# Editing a minibinder against a bacterial HIT domain-containing protein

The starting design was a 74-residue minibinder that rested its second and third helices against a loop of a bacterial HIT domain-containing protein, while its tail reached toward the target's strands. All structures and binding changes described here were computed, not measured in the lab.

Target sequence: MASIFSRIIQGELPCEKIDETDNEICFLDISPFTEGHTLVIPKREVARFEELPETEALSLMQTLQRLAKAVCKAYGGSDYNIQLNNGPDAGQEVPHVHFHIIPRPDGLRVPKLGKYADGQMAEVGARIRACLDS

Starting binder sequence: QLPPLSDEDLEAIVEEARRRLEEEGLAGARRYFNQVQDRYNDSGRPLTKEEYNRILDRFERDLGLSDDDLIYVS

Modelled complex:
């Protein structure tokens, strides 16, 4: 059964897409920890990072860095977390590799946002997209 | 909406996080604390920054969990 991320990649489910390459899709997390919480996801459906082909892992890292620059710029040059949960014991709930970029303009001591207000997700998506390759 | 975080609520949260940490490790404690935050958010009354800090202070003091241990992503 295809993961929820594979269904998004195939156009079956909606997302607030930030960017897409031949090998990756990048979109906003719908249950954000902080505003601008972004996912960077290889199109290959594998649950474990070490199972990605090396060329695709390199592509993923290049895209991850590019998205981190955009998110960072969108939030005033702020610090951010990059996190991967590899496997269920590490907290992976969707069995498909996904990196998180979590903006930290106010540090670590900020409660989970949890959800966007009406219209906010689209505004956040546009804000980050405007910072891509700028 | 849920009421403000009472001292009793805080004690219950710390003890359940301890149980999850002992039984399921860091991932369990993270998942539990995420569930707490979702409960408050879904109620329409998110935890305040002060309440959040009270919980984090207790998690550090009593459970040895640092702030970055508690970043939950799924």
């Amino acid at each position: 059964m295809a993961s929820i991320f594979s269904r998004i990649i195939q156009g079956e489910l909606p997302c607030e897409k930030i960017d897409e390459t031949d090998n990756e899709i990048c979109f906003l997390d719908i249950s954000p920890f902080t505003e601008g919480h972004t996912l960077v996801i290889p199109k290959r459906e594998v649950a474990r990072f070490e199972e990605l082909p090396e060329t695709e892992a390199l592509s993923l890292m290049q895209t991850l860095q590019r998205l981190a620059k955009a998110v960072c710029k969108a939030y005033g040059g702020s610090d951010y977390n990059i996190q991967l949960n590899n496997g269920p014991d590490a907290g992976q709930e969707v069995p498909h590799v996904h990196f998180h970029i979590i903006p930290r303009p106010d540090g670590l001591r900020v409660p989970k946002l949890g959800k966007y207000a009406d219209g906010q997700m689209a505004e956040v998506g546009a804000r980050i997209r405007a910072c891509l390759d700028s | 909406q849920l009421p403000p975080l009472s001292d009793e609520d805080l004690e219950a949260i710390v003890e359940e996080a301890r149980r999850r940490l002992e039984e399921e490790g860091l991932a369990g404690a993270r998942r539990y604390f995420n569930q707490v935050q979702d409960r408050y958010n879904d109620s329409g009354r998110p935890l305040t920054k002060e309440e959040y800090n009270r919980i984090l202070d207790r998690f550090e003091r009593d459970l040895g969990l640092s702030d970055d241990d508690l970043i939950y992503v799924s």

On the binder's second helix, Asn34, Gln37, Asp38 and Asn41 gathered around target Lys112. On the third, Tyr52 lay against target Arg109, Val110 and Pro111. Binder Leu56 also touched that arginine, which formed salt bridges with binder Asp57, Glu60 and Asp67. In the tail, Val73 nestled against target Gln83, His100 and Ile102.

Each mutant was made from, and compared with, the best design so far, called the template.

## Tyrosine 52 to phenylalanine and aspartate 67 to tyrosine

This double mutant ranked about level with the template, which was kept. Phe52 preserved the ring's contacts with target Arg109, Val110 and Pro111. Tyr67 gave up the salt bridge to Arg109 but hydrogen-bonded to the backbone of target Leu108, so gains and losses may have balanced.

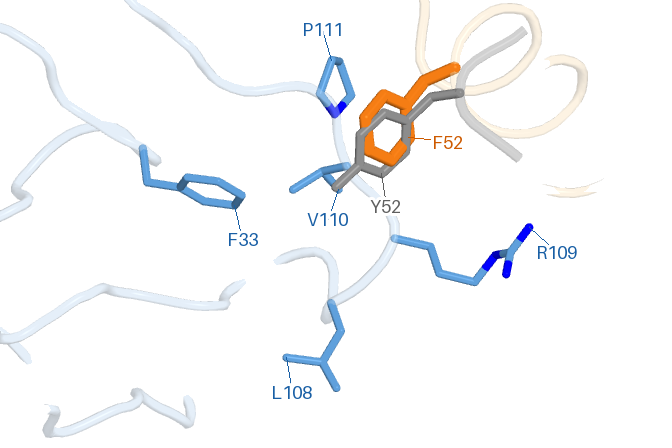
Tyrosine 52 to phenylalanine, with the old side chain gray, the new one orange, and target residues including Arg109, Val110 and Pro111 blue. In every panel, a dashed line is a polar contact in that particular model; the text follows the consensus of the predictions, so the two can differ.

## Lysine 49 to arginine

Predicted affinity was essentially unchanged by lysine 49 to arginine, and the edit was dropped. Both positively charged side chains only grazed the target near Arg109 and Pro111.

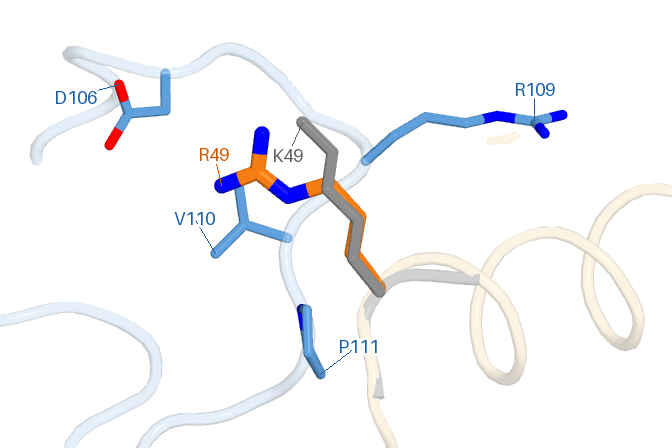
Lysine 49 to arginine, with target Asp106, Arg109, Val110 and Pro111.

## Glutamine 37 to aspartate and tyrosine 52 to glutamate

The calculation strongly disfavored this pair, and the template stood. Gln37 had hydrogen-bonded to the backbone of target Lys112, and Tyr52 had covered the preceding residues. The mutant could not be placed reliably. Carboxylates probably suited these roles poorly, though neither edit could be blamed alone.

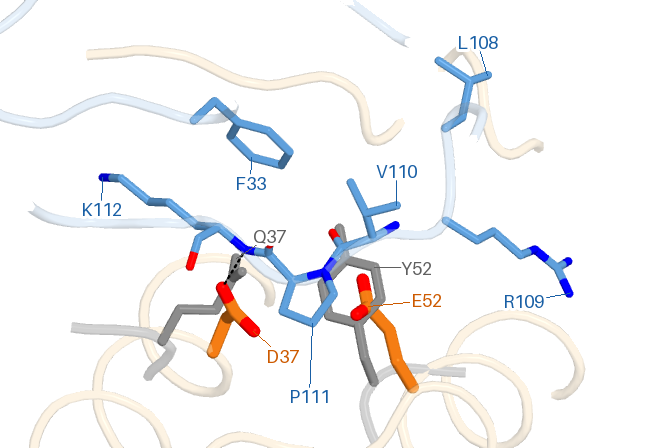
Glutamine 37 to aspartate and tyrosine 52 to glutamate, with target Phe33 and Leu108 through Lys112.

## Serine 74 to asparagine

Changing serine 74 to asparagine made little difference to the ranking and was not adopted. The binder's last residue kept its backbone hydrogen bonds to target Glu93 and His98 and added a side-chain bond to Glu93, while binder Ile71 lost contact with target Arg104.

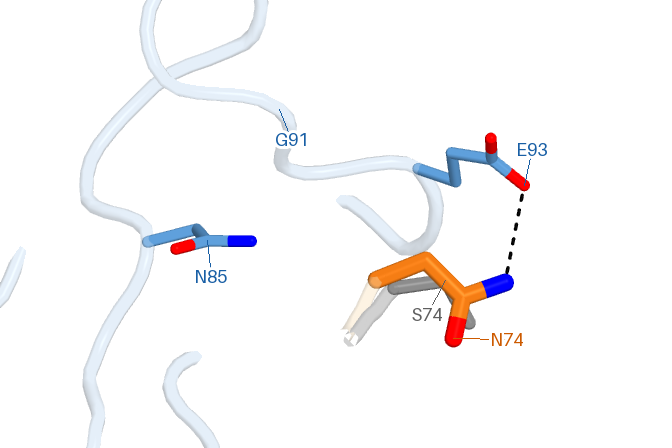
Serine 74 to asparagine, with target Asn85, Gly91 and Glu93.

## Tyrosine 52 to aspartate and aspartate 68 to phenylalanine

These edits came out far behind in the prediction and were discarded. No dependable arrangement of the complex emerged. Asp68 had scarcely reached target Leu108, so removing the Tyr52 ring from the target loop seemed the likelier cause, although the edits were not separated.

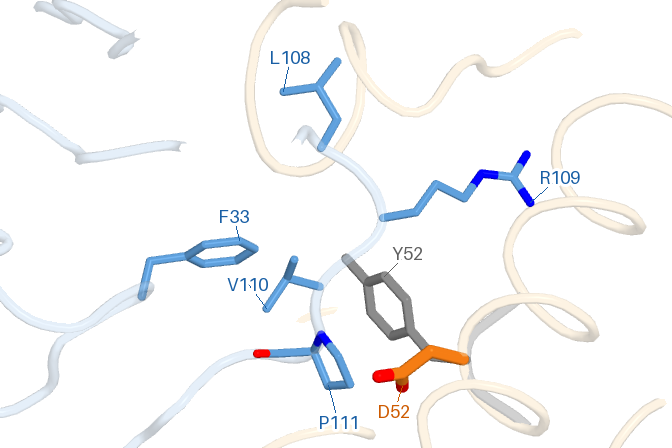
Tyrosine 52 to aspartate, laid onto the template's pose, with target Phe33 and Leu108 through Pro111.

## Arginine 30 to valine and tyrosine 52 to tryptophan

Predicted affinity decreased sharply with these two edits, and neither was kept. Arg30 had only brushed target Gln83, and the mutant's placement was uncertain. Tryptophan may have been too bulky where tyrosine and phenylalanine fitted, but an effect of Val30, whose branched side chain tends to weaken helices, could not be excluded.

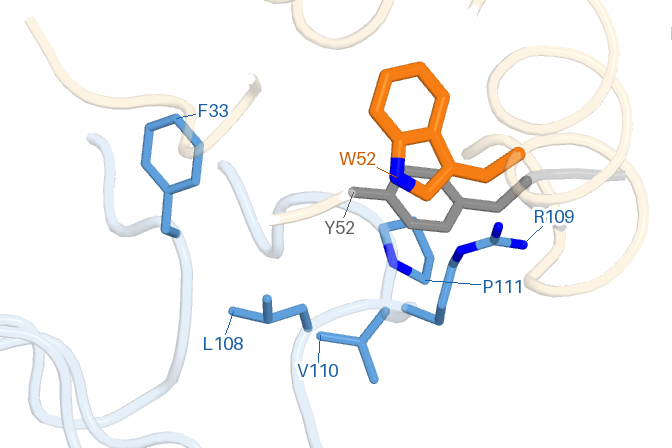
Tyrosine 52 to tryptophan, with target Phe33 and Leu108 through Pro111.

## Leucine 56 to asparagine

The calculation was largely indifferent to leucine 56 to asparagine, so leucine stayed. Asn56 still lay against target Arg109, and binder Asn53 gained a hydrogen bond to that arginine. A hydrophobic side chain was apparently not essential here.

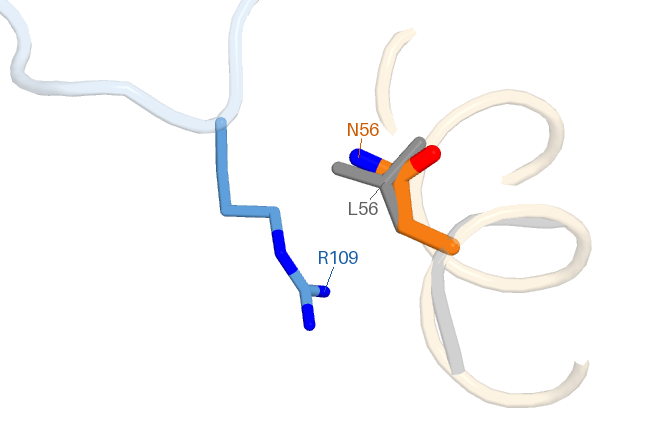
Leucine 56 to asparagine, beside target Arg109.

## Alanine 27 to phenylalanine and serine 74 to alanine

This mutant roughly tied with the template and did not replace it. Phe27 settled against target Ala90 and Gly91, which alanine had hardly reached, while binder Val73 lost contact with target Ile102. Ala74 retained the bonds to target Glu93 and His98, which used its backbone and needed no hydroxyl.

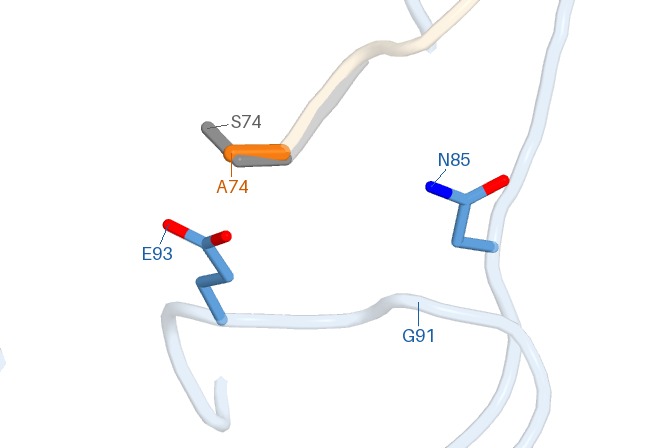
Serine 74 to alanine, with target Asn85, Gly91 and Glu93.

## Asparagine 34 to aspartate

Asparagine 34 to aspartate was predicted to boost binding greatly, and this mutant became the template. A hydrogen bond to target Lys112 became a salt bridge. Aspartate is nearly the same shape as asparagine, so it probably helped by adding a second negative charge at the lysine, alongside binder Asp38, without needing more room.

Other binder contacts shifted too. Asn53 gained a hydrogen bond to target Arg109, Ile71 moved from target Arg104 to Phe33 and Leu108, and Tyr72 lost its bond to target Glu93.

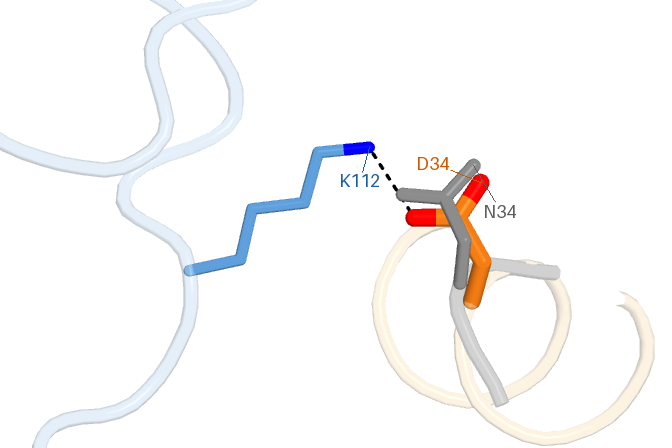
Asparagine 34 to aspartate, beside target Lys112.

## Leucine 47 to tyrosine

With leucine 47 changed to tyrosine, the design ranked far lower and was set aside. Either residue merely skimmed target Pro111, and the only contact lost was between binder Val73 and target Gln83. The contacts did not explain so large a drop.

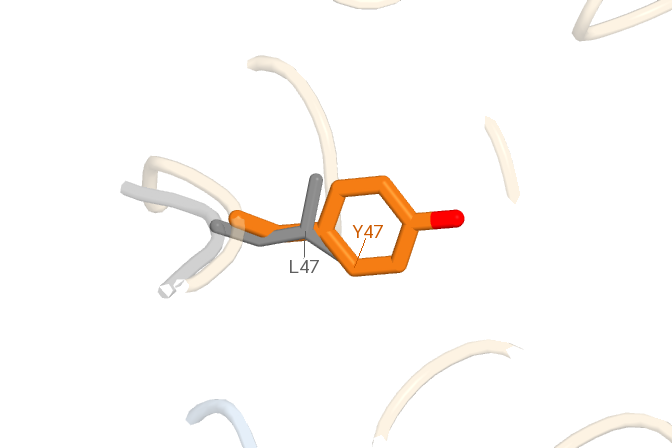
Leucine 47 to tyrosine, with no target residue near enough to be drawn.

## Tyrosine 52 to histidine

Tyrosine 52 to histidine was heavily disfavored by the calculation, and tyrosine was retained. In this template it covered target Arg109 through Pro111 and hydrogen-bonded to the Val110 backbone. The mutant had no trustworthy placement. This single edit suggested that a smaller, more polar ring could not supply the same packing.

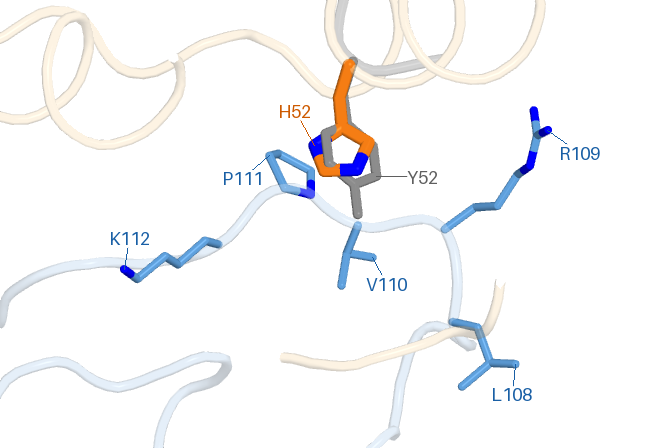
Tyrosine 52 to histidine, laid onto the template's pose, with target Leu108 through Lys112.

## Leucine 56 to glutamine and aspartate 57 to glutamate

Together these edits were predicted to diminish binding severely, and both were dropped. Leu56 had rested on target Arg109 while Asp57 paired with its charge, but the mutant's contacts could not be assigned with confidence. Because the charge was conserved and polar Asn56 had been tolerated earlier, extra length at one or both positions was a plausible cause.

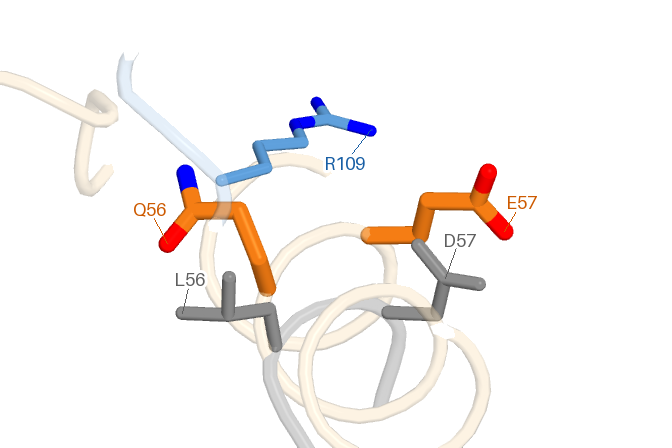
Leucine 56 to glutamine and aspartate 57 to glutamate, beside target Arg109.

## Lysine 49 to isoleucine

The lysine 49 to isoleucine mutant came out behind in the prediction, leaving the template unchanged. Like lysine, isoleucine made only glancing contact with target Arg109 and Pro111, though binder Ile71 parted from target Phe33. The contacts gave no clear explanation, but the earlier tolerance of arginine hinted at a preference for a long, positive side chain.

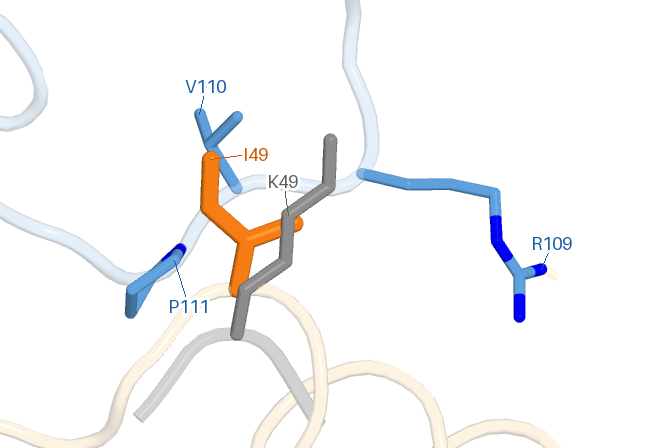
Lysine 49 to isoleucine, with target Arg109, Val110 and Pro111.

## Asparagine 41 to phenylalanine

A large decrease in predicted affinity followed asparagine 41 to phenylalanine, which was not carried forward. Asn41 had hydrogen-bonded to the backbone of target Lys112 and Leu113. The ring leaned on target Leu113 and Lys115 but could not make those bonds, and binder Asp38 lost its salt bridge to Lys112. New contacts, including a bridge from binder Asp42 to Lys115, apparently did not compensate.

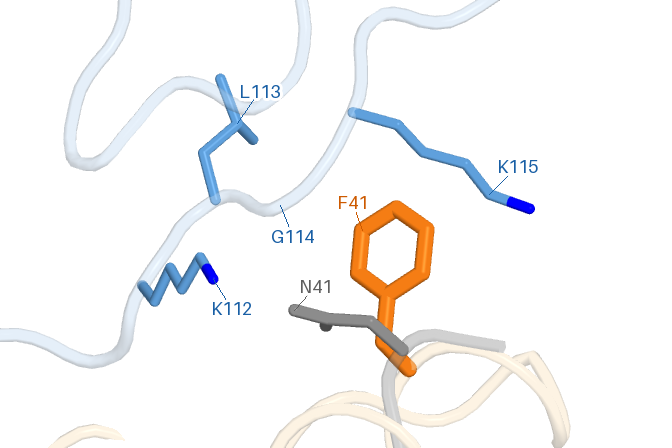
Asparagine 41 to phenylalanine, with target Lys112 through Lys115.

## Phenylalanine 59 to leucine and serine 74 to asparagine

Predicted affinity increased with this pair, and the mutant became the template. Neither residue at binder position 59, in the third helix, touched the target consistently. Asn74 lost serine's hydrogen bond to target Glu93, while binder Tyr72 gained packing against target Asn85. These contacts did not readily account for the gain. Asn74 alone had been neutral, but on a different template, so the credit could not be assigned to either edit.

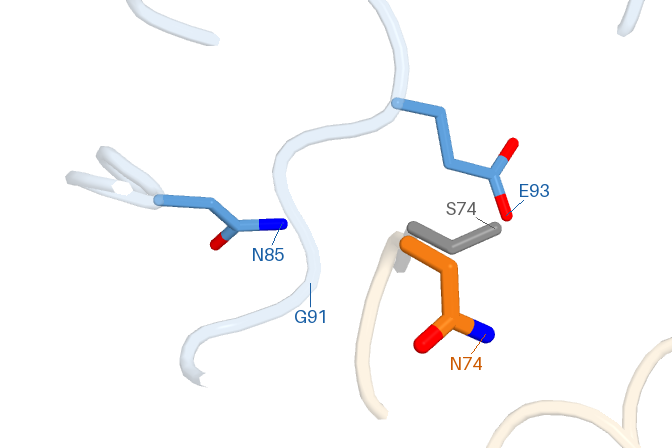
Serine 74 to asparagine, with target Asn85, Gly91 and Glu93.

## Isoleucine 71 to glutamine and tyrosine 72 to phenylalanine

This pair of tail edits ranked much lower than the template and was rejected. Gln71 hydrogen-bonded to the backbone of target Leu108 and Arg109 but lost isoleucine's packing on the arginine. Phe72 stayed against target Gln83 and Asn85 but lacked tyrosine's hydrogen bonds to Asn85 and the backbone of target Ala90. Either loss may have contributed.

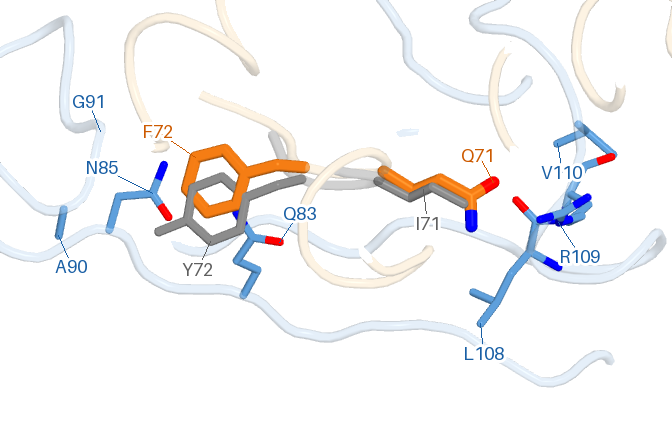
Isoleucine 71 to glutamine and tyrosine 72 to phenylalanine, with target residues including Gln83, Asn85, Ala90, Leu108 and Arg109.

## The final design and what the target wants

The best design combined asparagine 34 to aspartate, phenylalanine 59 to leucine and serine 74 to asparagine. It came out far ahead of the starting design in the prediction, with a confidently modelled interface.

Final binder sequence: QLPPLSDEDLEAIVEEARRRLEEEGLAGARRYFDQVQDRYNDSGRPLTKEEYNRILDRLERDLGLSDDDLIYVN

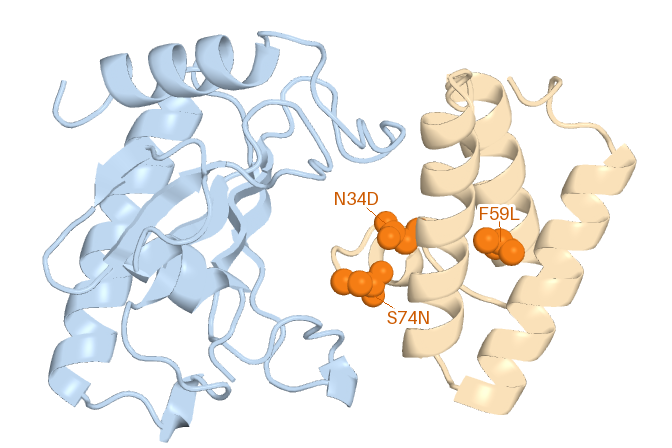
The final complex, with the target pale blue, the binder pale orange, and side chains that differ from the start as orange spheres.

The predictions favored a binder that met the target's Lys112 and Arg109 with short acidic side chains: Asp34 and Asp38 for the lysine, and Asp57 and Asp67 for the arginine, supported by Asn53 and Leu56. The binder amides Gln37 and Asn41 held the target loop's backbone, and position 52 did best with tyrosine or a similarly sized phenylalanine. In the tail, the favored design had hydrophobic Ile71 and Val73 flanking a hydrogen-bonding Tyr72, while position 74 accepted several small residues.

The calculation argued against histidine at binder position 52, phenylalanine at 41, tyrosine at 47 and, less strongly, isoleucine at 49. On the weaker evidence of paired edits, it also disfavored acids or tryptophan at 52, longer side chains at 56 and 57, and replacing Ile71 with glutamine while removing the Tyr72 hydroxyl.